# Designing an antibody Fv against the MGS-like domain of PurH

The target is the MGS-like domain of the bifunctional purine biosynthesis protein PurH from Microcystis aeruginosa.

Target sequence: MGRLALISVTDKTGIVDFARQLTEEFDFEIISSGGTAKTLQSAGIPVIKVGEYTGSPEILGGRVKTLHPRIHGGILARRDWQSDLAEMEANQIRPFDLVVVNLYPFEQTIANPDVTTAQAIEQIDIGGPAMLRASAKNFAHLTVIS

Starting Fv, numbered sequentially along each chain: VH: QVQLQESGPGLVKPSETLSLTCTVSGFSISLYLWHWVRQAPGKGLEWLGVINYNGGAQYNTPFTSRLTISVDTSKNQFSLKLSSVTAADTAVYYCARLVTPTDTHWGQGTLVTVSS VL: EIVLTQSPDFQSVTPKEKVTITCRASQSVSGYLHWYQQKPDQSPKLLIKHTSELVSGIPSRFSGSGSGTDFTLTINSLEAEDAATYYCQQDYGRIITFGQGTKLEIK

Modelled complex:
């Protein structure tokens, strides 16, 4: 088995070339969701969708997709702790070697004069910031790119 | 029906390298943690180290300078090399899959004697 | 390193009696404490995982309890086949350790 990357980006500039290099030159498998997964798949890059990996569908209109123990356990695991390693094995959690997450500023959304309050609320991203915080908390055990 | 089987020389001379291989059947080695444990005659169990599917290994503190654990996924095997052995390294060596959600699996163990 | 100290080292016991073996950890193991049985010339066999979870196929006369640093394996009505050496093991943190063992023999 190769290394594992989690890729979820709003700004997709360069992501196809980067992901291709990961899979072809560095023996990475890629887990991704949403538009990022579609973009990579359309370019012929093998991707495992988050829902396929977790066995859990996207629910609540897509509000819950990456908030899953197999995703956050893969980010938060301490690779030198026997109890964490045993629990990862027990729960089929693979650790991420690389997490690639970027976010766009909420301010850009609300700068649009045509945006309604309901539309603005739906643009609040929860999954991306949670993955970024988890990566920062566990920085000693993985590489994060934002 | 996971089965683990240790193999290797049963006699090793002092100062040489003890080398053992564990062959895993009925299960892919790639997604799991694999351990080495030893037991000197008449003594208790001593954990040596663990390896994961990516080849990352962790070793018990007294062994960090002498012990190497490696994995060969193509053969579904993992291996132990312990350098600079002395009579104190005489033991039964077990390969094992320790506490899991379903079960534990231990090899039969193989006695390795360090003697000139 | 987390040191596990078992008590007693040895016990000669009569069938049908209740047997208690203790394991004391040098620091908290957060419930990551397991019990093994080993008979002569055999590999260790897991009895109890995570303090108190009985492993499938293990007789219900075996039970585990404890918290923090103090843990107990209990055999409620000893059978002759329970003569063996018993080990506690922890896998909290970086290094796995075992207790020194408790040997049970039948009177």
């Amino acid at each position: 088995m190769g290394r594992l990357a989690l890729i979820s980006v709003t700004d997709k500039t360069g992501i196809v070339d980067f992901a291709r290099q990961l899979t072809e030159e560095f023996d990475f498998e890629i887990i991704s969701s949403g538009g990022t997964a579609k973009t990579l798949q359309s370019a012929g890059i093998p991707v495992i969708k988050v829902g396929e990996y977790t066995g859990s569908p996207e629910i609540l209109g897509g509000r819950v997709k990456t908030l899953h123990p197999r995703i956050h356990g893969g980010i938060l695991a301490r690779r030198d702790w026997q109890s964490d390693l045993a629990e990862m094995e027990a729960n089929q959690i693979r650790p991420f070697d690389l997490v690639v997450v970027n976010l766009y500023p909420f301010e850009q959304t609300i700068a649009n004069p045509d945006v309604t309050t309901a539309q603005a609320i739906e643009q609040i991203d929860i999954g991306g910031p949670a993955m970024l915080r988890a990566s920062a908390k566990n920085f000693a055990h993985l590489t994060v790119i934002s | 029906q996971v089965q683990l089987q240790e193999s290797g020389p049963g006699l090793v001379k002092p100062s040489e390298t003890l080398s053992l291989t564990c062959t895993v059947s009925g299960f892919s080695i790639s997604l799991y943690l694999w351990h080495w444990v030893r037991q000197a005659p008449g003594k208790g169990l001593e954990w040596l180290g663990v390896i994961n599917y990516n080849g990352g290994a962790q070793y018990n503190t007294p062994f960090t300078s002498r012990l190497t654990i490696s994995v060969d996924t193509s053969k579904n095997q993992f291996s132990l090399k312990l350098s600079s052995v002395t009579a104190a390294d005489t033991a039964v060596y077990y390969c094992a899959r320790l506490v899991t959600p379903t079960d534990t699996h231990w090899g039969q163990g193989t006695l390795v004697t360090v003697s000139s | 390193e987390i040191v596990l100290t078992q008590s007693p080292d040895f016990q000669s016991v009569t069938p049908k009696e209740k047997v208690t073996i203790t394991c004391r950890a040098s620091q908290s193991v957060s419930g990551y404490l397991h019990w093994y049985q080993q008979k002569p010339d055999q590999s260790p066999k897991l009895l109890i995982k995570h303090t108190s979870e009985l492993v499938s196929g293990i007789p219900s006369r075996f039970s585990g309890s404890g918290s923090g640093t103090d843990f107990t394996l209990t055999i409620n009505s000893l059978e002759a086949e329970d003569a063996a050496t018993y080990y506690c093991q922890q896998d909290y943190g970086r290094i796995i350790t075992f207790g020194q063992g408790t040997k049970l023999e039948i009177k």

All structures and mutational effects described here come from computation, not from experiment.

## 1. Heavy-chain Y53W/R97N

The starting Fv cannot be placed reliably on the target, so heavy-chain Tyr53 in CDR-H2 and Arg97 in CDR-H3 have no assignable partners. The double mutation is predicted to be neutral, and the starting design remains the incumbent. Trp53 rests against target Met88 and Glu89, while Asn97 finds no lasting contact.

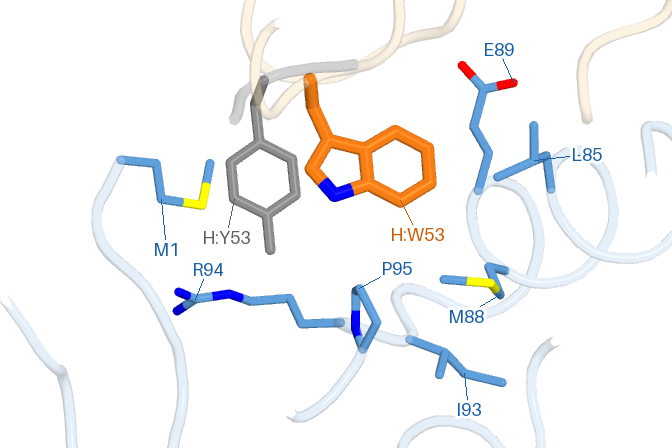
Heavy-chain Y53W near target Met88 and Glu89, with the old side chain gray, the new one orange and target residues blue. Here and below, any dashes link polar atoms that lie close in one sampled model; a bond that most other predictions lack is treated as absent in the text.

## 2. Light-chain Y32Q/D91Q/G93W

Light-chain Tyr32 sits in CDR-L1, and Asp91 and Gly93 in CDR-L3, all with undefined contacts. This mutant ranks lower. Its placement is also uncertain, so the structure offers no explanation.

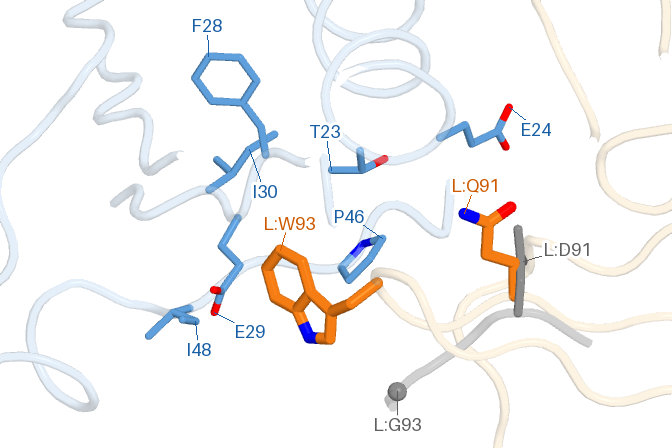
Light-chain G93W and D91Q, with the old binder overlaid on the new pose, near target Glu24, Phe28, Glu29 and Ile30.

## 3. Heavy-chain V50K and light-chain R94H

Neither heavy-chain Val50 in CDR-H2 nor light-chain Arg94 in CDR-L3 has a known partner in the incumbent. Predicted affinity decreases. The mutant again lacks a dependable pose, and the loss cannot be assigned to either mutation.

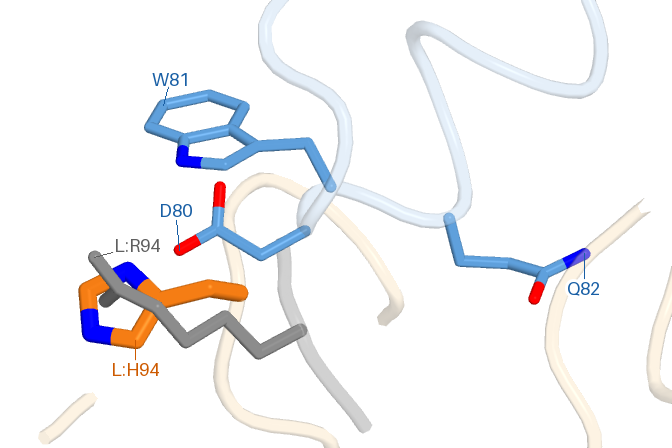
Light-chain R94H with target Asp80, Trp81 and Gln82.

## 4. Heavy-chain G55R and light-chain D91N

Heavy-chain Gly55 in CDR-H2 and light-chain Asp91 in CDR-L3 likewise start without defined contacts. The result is a large predicted gain, and this mutant becomes the incumbent.

Asn91 forms a backbone-to-backbone hydrogen bond with target Ser83, whereas Arg55 has no consistent partner. Both mutations make the Fv more positive, which may suit a target surface bearing Asp80, Glu87 and Glu89, but neither can be credited alone.

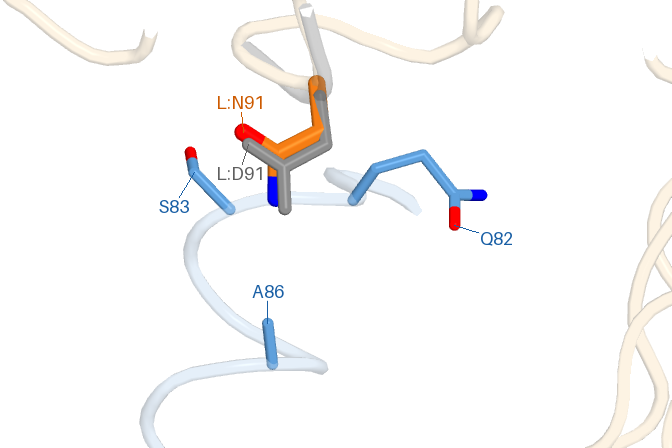
Light-chain D91N beside target Gln82, Ser83 and Ala86.

## 5. Light-chain R94K

Light-chain Arg94 now lies against target Asp80 and Trp81, with a salt bridge to Asp80 and a backbone hydrogen bond to Gln82. Lysine is predicted to be tolerated, and the incumbent stays.

Lys94 preserves all these interactions, suggesting that either long cationic side chain serves. Heavy-chain Tyr53 also gains hydrogen bonds to the target backbone, without evident benefit.

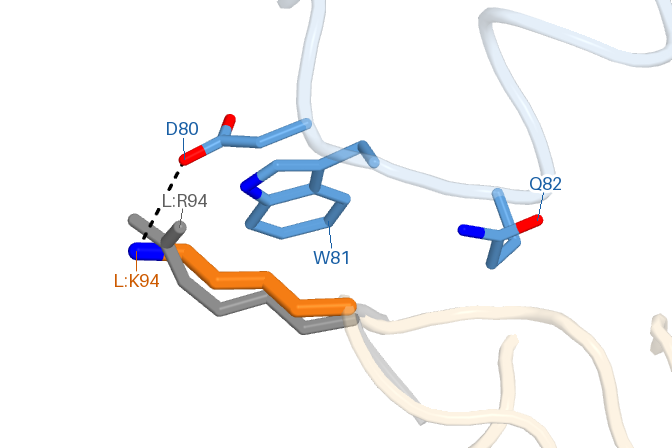
Light-chain R94K with target Asp80, Trp81 and Gln82.

## 6. Heavy-chain R97N and light-chain N91S/Y92S

Heavy-chain Arg97 forms a salt bridge with target Glu89. Light-chain Asn91 and Tyr92 hydrogen-bond through their backbones to target Ser83, and Tyr92 also leans on target Trp81. Together the mutations are predicted to be severely damaging.

Ser91 keeps its backbone bond, but Asn97 loses Glu89 and Ser92 only grazes Ser83. Losing both the salt bridge and the aromatic packing is a plausible cause, although their shares cannot be separated.

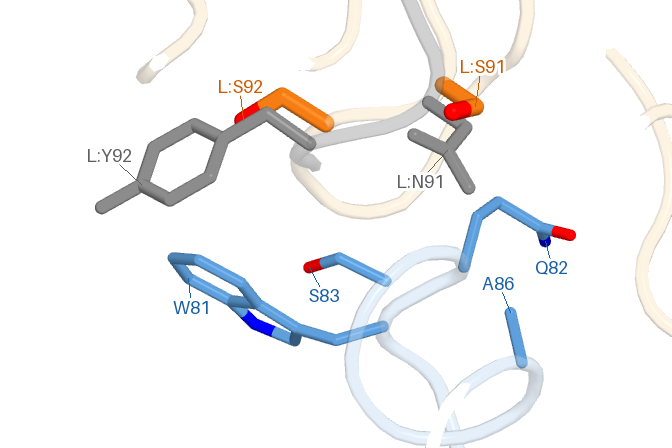
Light-chain N91S/Y92S near target Trp81, Gln82, Ser83 and Ala86.

## 7. Heavy-chain L31G/N52S/G56R

Heavy-chain Leu31 in CDR-H1 touches target Met1, while Asn52 and Gly56 in CDR-H2 make no persistent contact. The combination is expected to enhance affinity and is carried forward.

The new contacts are all faint: Gly31 with target Met1 and Glu89, Ser52 with target Leu85, and Arg56 with target Arg79. They do not explain the gain, though smaller residues at 31 and 52 might let the loops settle more easily.

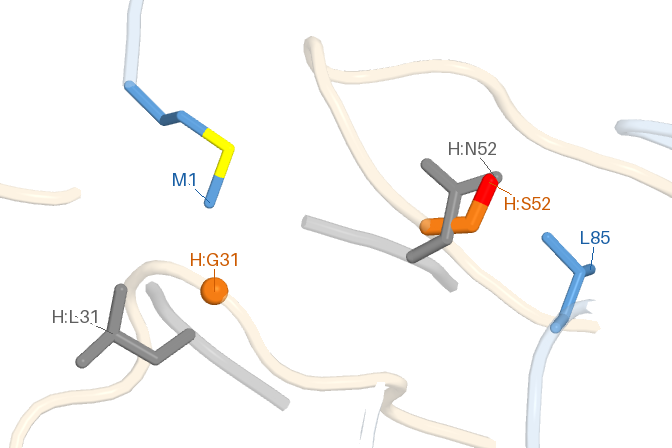
Heavy-chain L31G/N52S with target Met1 and Leu85.

## 8. Heavy-chain Y53L/N54G/Q58I

In CDR-H2, heavy-chain Tyr53 nestles among target Leu85, Met88, Glu89 and Pro95, hydrogen-bonding to the backbone of Leu85 and Glu89. Its neighbour Asn54 bonds to target Asp97, and Gln58 to target Gln82 and the Asp80 backbone. Predicted affinity is essentially unchanged, so the incumbent stands.

Leu53 and Gly54 disengage, while Ile58 still touches Asp80. New packing by heavy-chain Arg55 on target Pro95 and heavy-chain Val99 on target Ala86 may compensate.

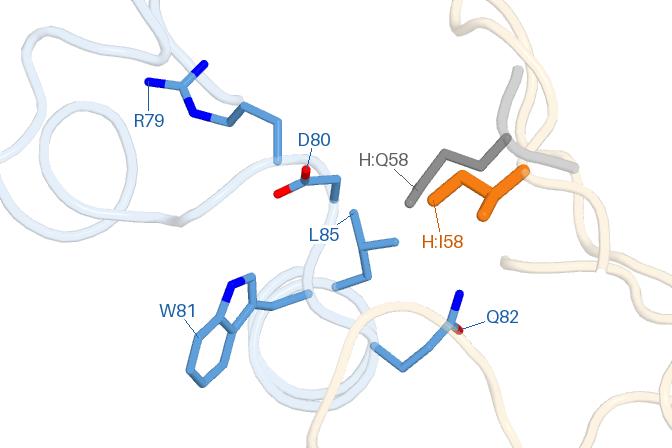
Heavy-chain Q58I near target Arg79, Asp80 and Gln82.

## 9. Heavy-chain Y53L/Q58I

This mutant retains heavy-chain Asn54, replacing only Tyr53 on the target's Leu85 patch and Gln58 beside target Asp80 and Gln82. It ranks level with the incumbent and is not adopted.

Leu53 now meets target Met88 and Pro95, and Ile58 meets Asp80. Neither side chain can hydrogen-bond, so the original polar contacts appear dispensable.

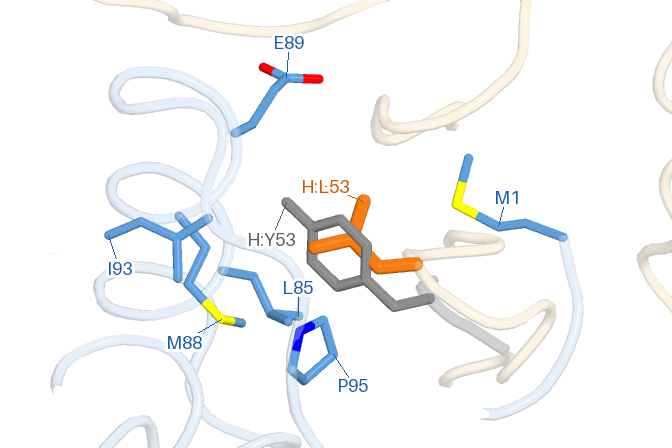
Heavy-chain Y53L among target Leu85, Met88, Glu89 and Pro95.

## 10. Heavy-chain Y32H/R97Y/P101K

Heavy-chain Tyr32 in CDR-H1 lies against target Glu89, the salt-bridge partner of heavy-chain Arg97. Pro101 in CDR-H3 touches target Ala90. The mutations are predicted to be tolerated, without displacing the incumbent.

His32 and Tyr97 both contact and hydrogen-bond to Glu89, and Lys101 adds a bond to the Ala90 backbone. These interactions may make up for the missing salt bridge.

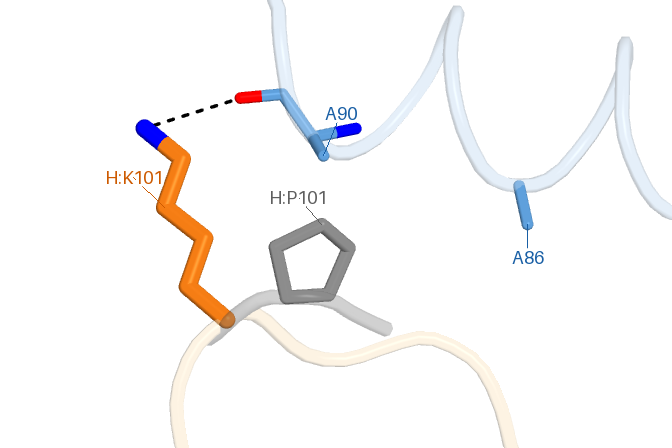
Heavy-chain P101K beside target Ala86 and Ala90.

## 11. Heavy-chain P101I and light-chain Y92L

Heavy-chain Pro101 rests on target Ala90, and light-chain Tyr92 contacts target Trp81 and Ser83. There is neither a predicted gain nor a loss.

Ile101 still reaches Ala90, and Leu92 holds Trp81 while giving up the Ser83 bond. Comparison with the serine in mutant 6 suggests that position 92 needs hydrophobic bulk more than aromaticity, though neither mutant isolates it.

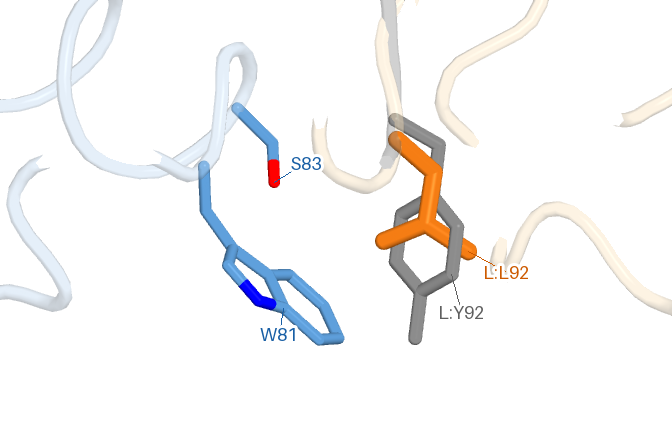
Light-chain Y92L with target Trp81 and Ser83.

## 12. Heavy-chain Y53F

This mutation removes only the hydroxyl through which heavy-chain Tyr53 bonds to the backbone of target Leu85 and Glu89. It is predicted to be advantageous, giving a new incumbent.

Phe53 keeps the ring's contacts with target Leu85, Met88, Glu89 and Pro95. Nearby, heavy-chain Ser52 closes on target Leu85, and heavy-chain Asn54 gains target Arg3 and Arg94. The hydroxyl's bonds may not have repaid the cost of burying it. Leucine also lacks a hydroxyl but covers less of this patch, which could explain why its mutants bring no gain.

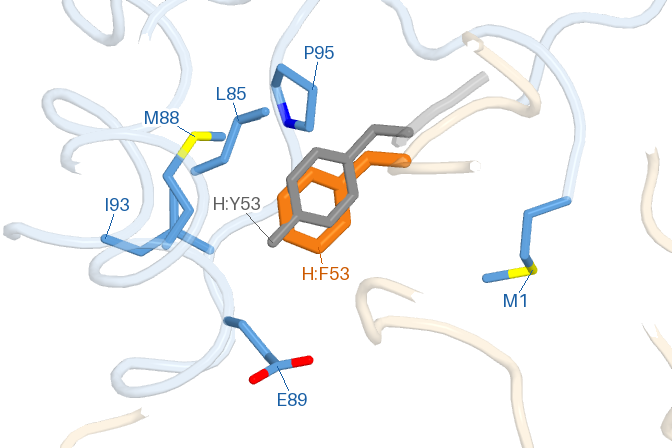
Heavy-chain Y53F among target Leu85, Met88, Glu89 and Pro95.

## 13. Light-chain I96V

Light-chain Ile96 in CDR-L3 sits against target Gln82. Shortening it leaves predicted affinity about the same, and isoleucine stays. Val96 also reaches Gln82, so the extra carbon probably contributes little.

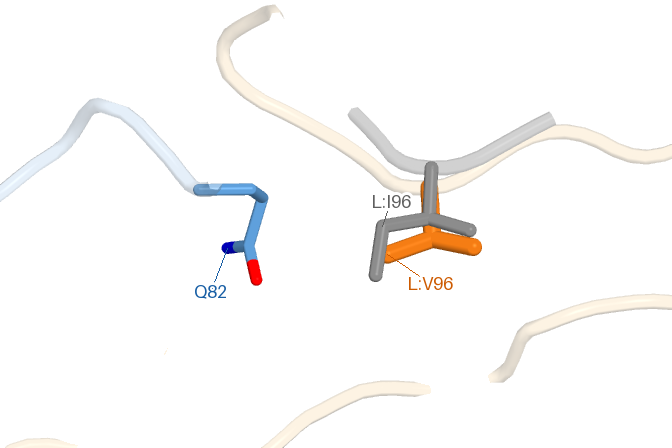
Light-chain I96V beside target Gln82.

## 14. Heavy-chain N54M/R55E/T100N

Heavy-chain Asn54 touches target Gly2, Arg3 and Pro95 and hydrogen-bonds to target Arg94, Asp97 and the Pro95 backbone. Heavy-chain Arg55 forms a salt bridge with target Asp27, while Thr100 in CDR-H3 skims target Glu89. The mutant ranks alongside the incumbent, which is retained.

Met54 keeps only Pro95, Glu55 brushes target Met1, and Asn100 meets target Ala90. Added packing here and on target Ala86 and Glu87 may offset the lost polar network. The tolerated charge reversal suggests that Arg55 is not essential.

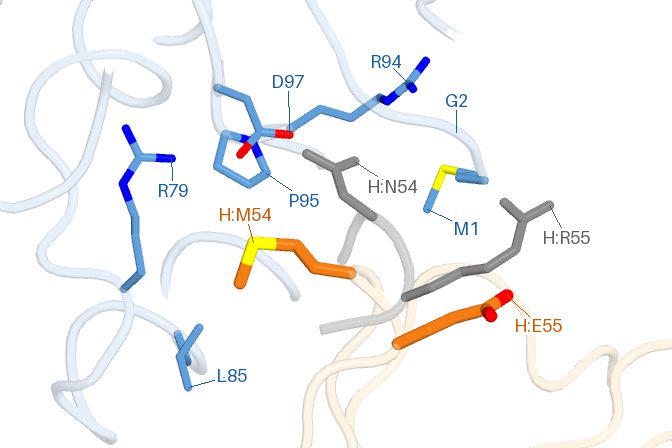
Heavy-chain N54M/R55E near target Met1, Gly2, Arg94, Pro95 and Asp97.

## 15. Heavy-chain G31R

Heavy-chain Gly31 makes only glancing contact with target Glu89. Arginine brings a slight predicted loss.

Arg31 scarcely reaches target Glu89 and Gln92 and forms no salt bridge, while heavy-chain Ser52 loses its packing against target Leu85. The added bulk may disturb the neighbouring loop for little return.

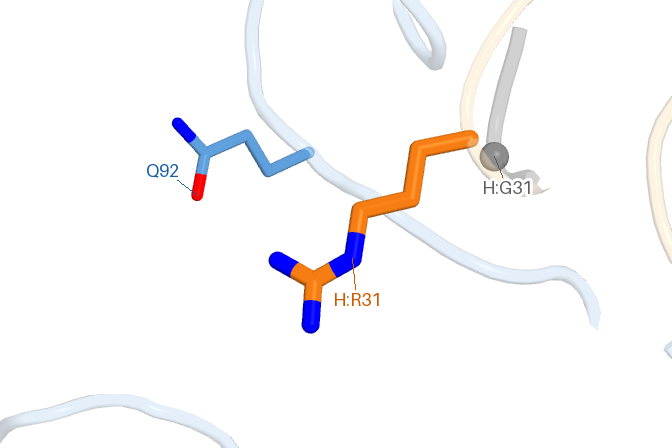
Heavy-chain G31R with target Gln92.

## 16. Heavy-chain G31K/R97Y

Both heavy-chain residues face target Glu89, Gly31 marginally and Arg97 through a salt bridge. The pair of mutations is expected to reduce affinity.

Lys31 hardly engages the target, and Tyr97 touches Glu89 without the hydrogen bond seen in mutant 10. CDR-H2 also sheds contacts with target Gly2, Arg3 and Leu85. A long residue at 31 and an unreplaced polar interaction at 97 may both contribute.

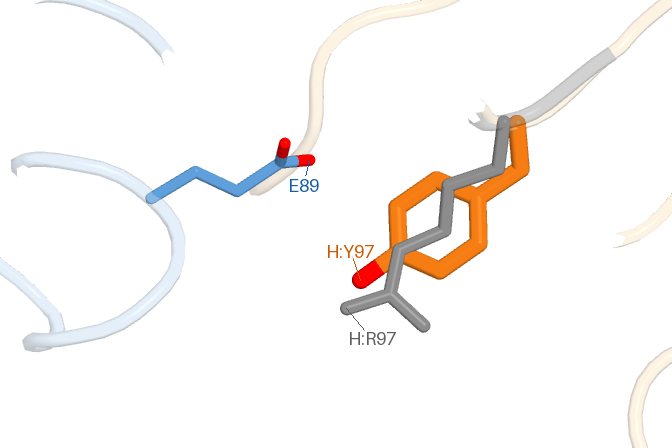
Heavy-chain R97Y beside target Glu89.

## 17. Heavy-chain Y32R

Heavy-chain Tyr32 lies against target Glu89. Arginine is predicted to be tolerated but is not carried forward. Arg32 contacts Glu89 without forming a salt bridge, perhaps because heavy-chain Arg97 already supplies the countercharge.

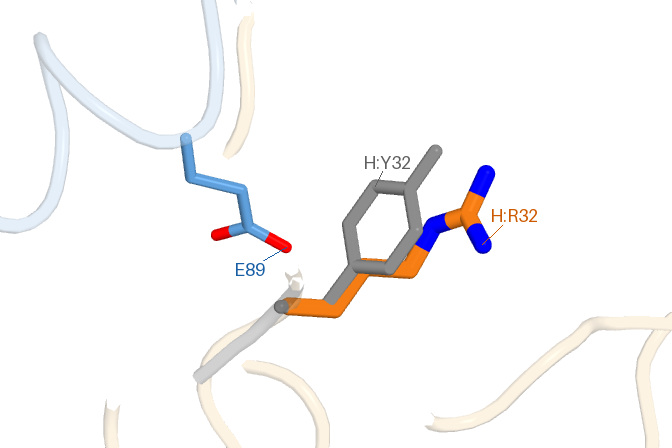
Heavy-chain Y32R with target Glu89.

## 18. Heavy-chain R56T

In the incumbent, heavy-chain Arg56 runs along target Arg79 and Asp80 and hydrogen-bonds to the Arg79 backbone. Predicted affinity holds steady, and arginine is kept.

Thr56 has no stable partner, but heavy-chain Gln58 picks up a bond to the same backbone, which may cover the loss.

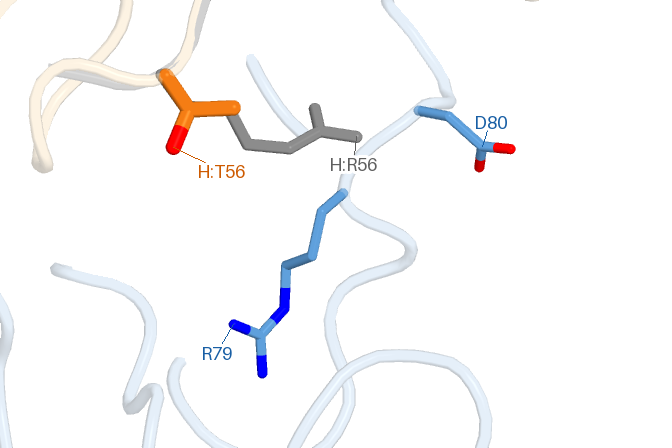
Heavy-chain R56T near target Arg79 and Asp80.

## What the target wants from a binder

The best design is mutant 12, which carries heavy-chain L31G/N52S/Y53F/G55R/G56R and light-chain D91N. It ranks far higher than the starting Fv, and its interface is predicted with moderate confidence.

Final sequence: VH: QVQLQESGPGLVKPSETLSLTCTVSGFSISGYLWHWVRQAPGKGLEWLGVISFNRRAQYNTPFTSRLTISVDTSKNQFSLKLSSVTAADTAVYYCARLVTPTDTHWGQGTLVTVSS VL: EIVLTQSPDFQSVTPKEKVTITCRASQSVSGYLHWYQQKPDQSPKLLIKHTSELVSGIPSRFSGSGSGTDFTLTINSLEAEDAATYYCQQNYGRIITFGQGTKLEIK

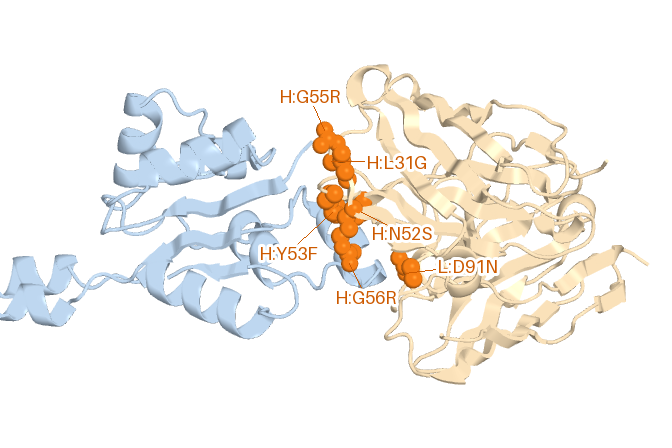
The final complex, with the target pale blue, the binder pale orange and side chains that differ from the start as orange spheres.

The predictions favor a binder that grips the target from Arg79 to Ala90 and extends to Pro95. The clearest preference is for phenylalanine over tyrosine at heavy-chain 53, against target Leu85, Met88, Glu89 and Pro95. Target Glu89 also appears to want a polar partner, supplied by heavy-chain Arg97 or by substitute hydrogen bonds.

In the light chain, the CDR-L3 backbone bonds to target Gln82 and Ser83. The favored designs have neutral asparagine at 91 and a bulky residue, tyrosine or leucine, at 92 against target Trp81, although both preferences rest on combined mutations.

Heavy-chain 32, 54, 55, 56, 58, 100 and 101 accept varied side chains, and light-chain 94 and 96 accept conservative replacements. The predictions disfavor long cationic residues in place of glycine at heavy-chain 31 and, most strongly, the combination that strips away both the Glu89 salt bridge and the packing of light-chain 92 against Trp81.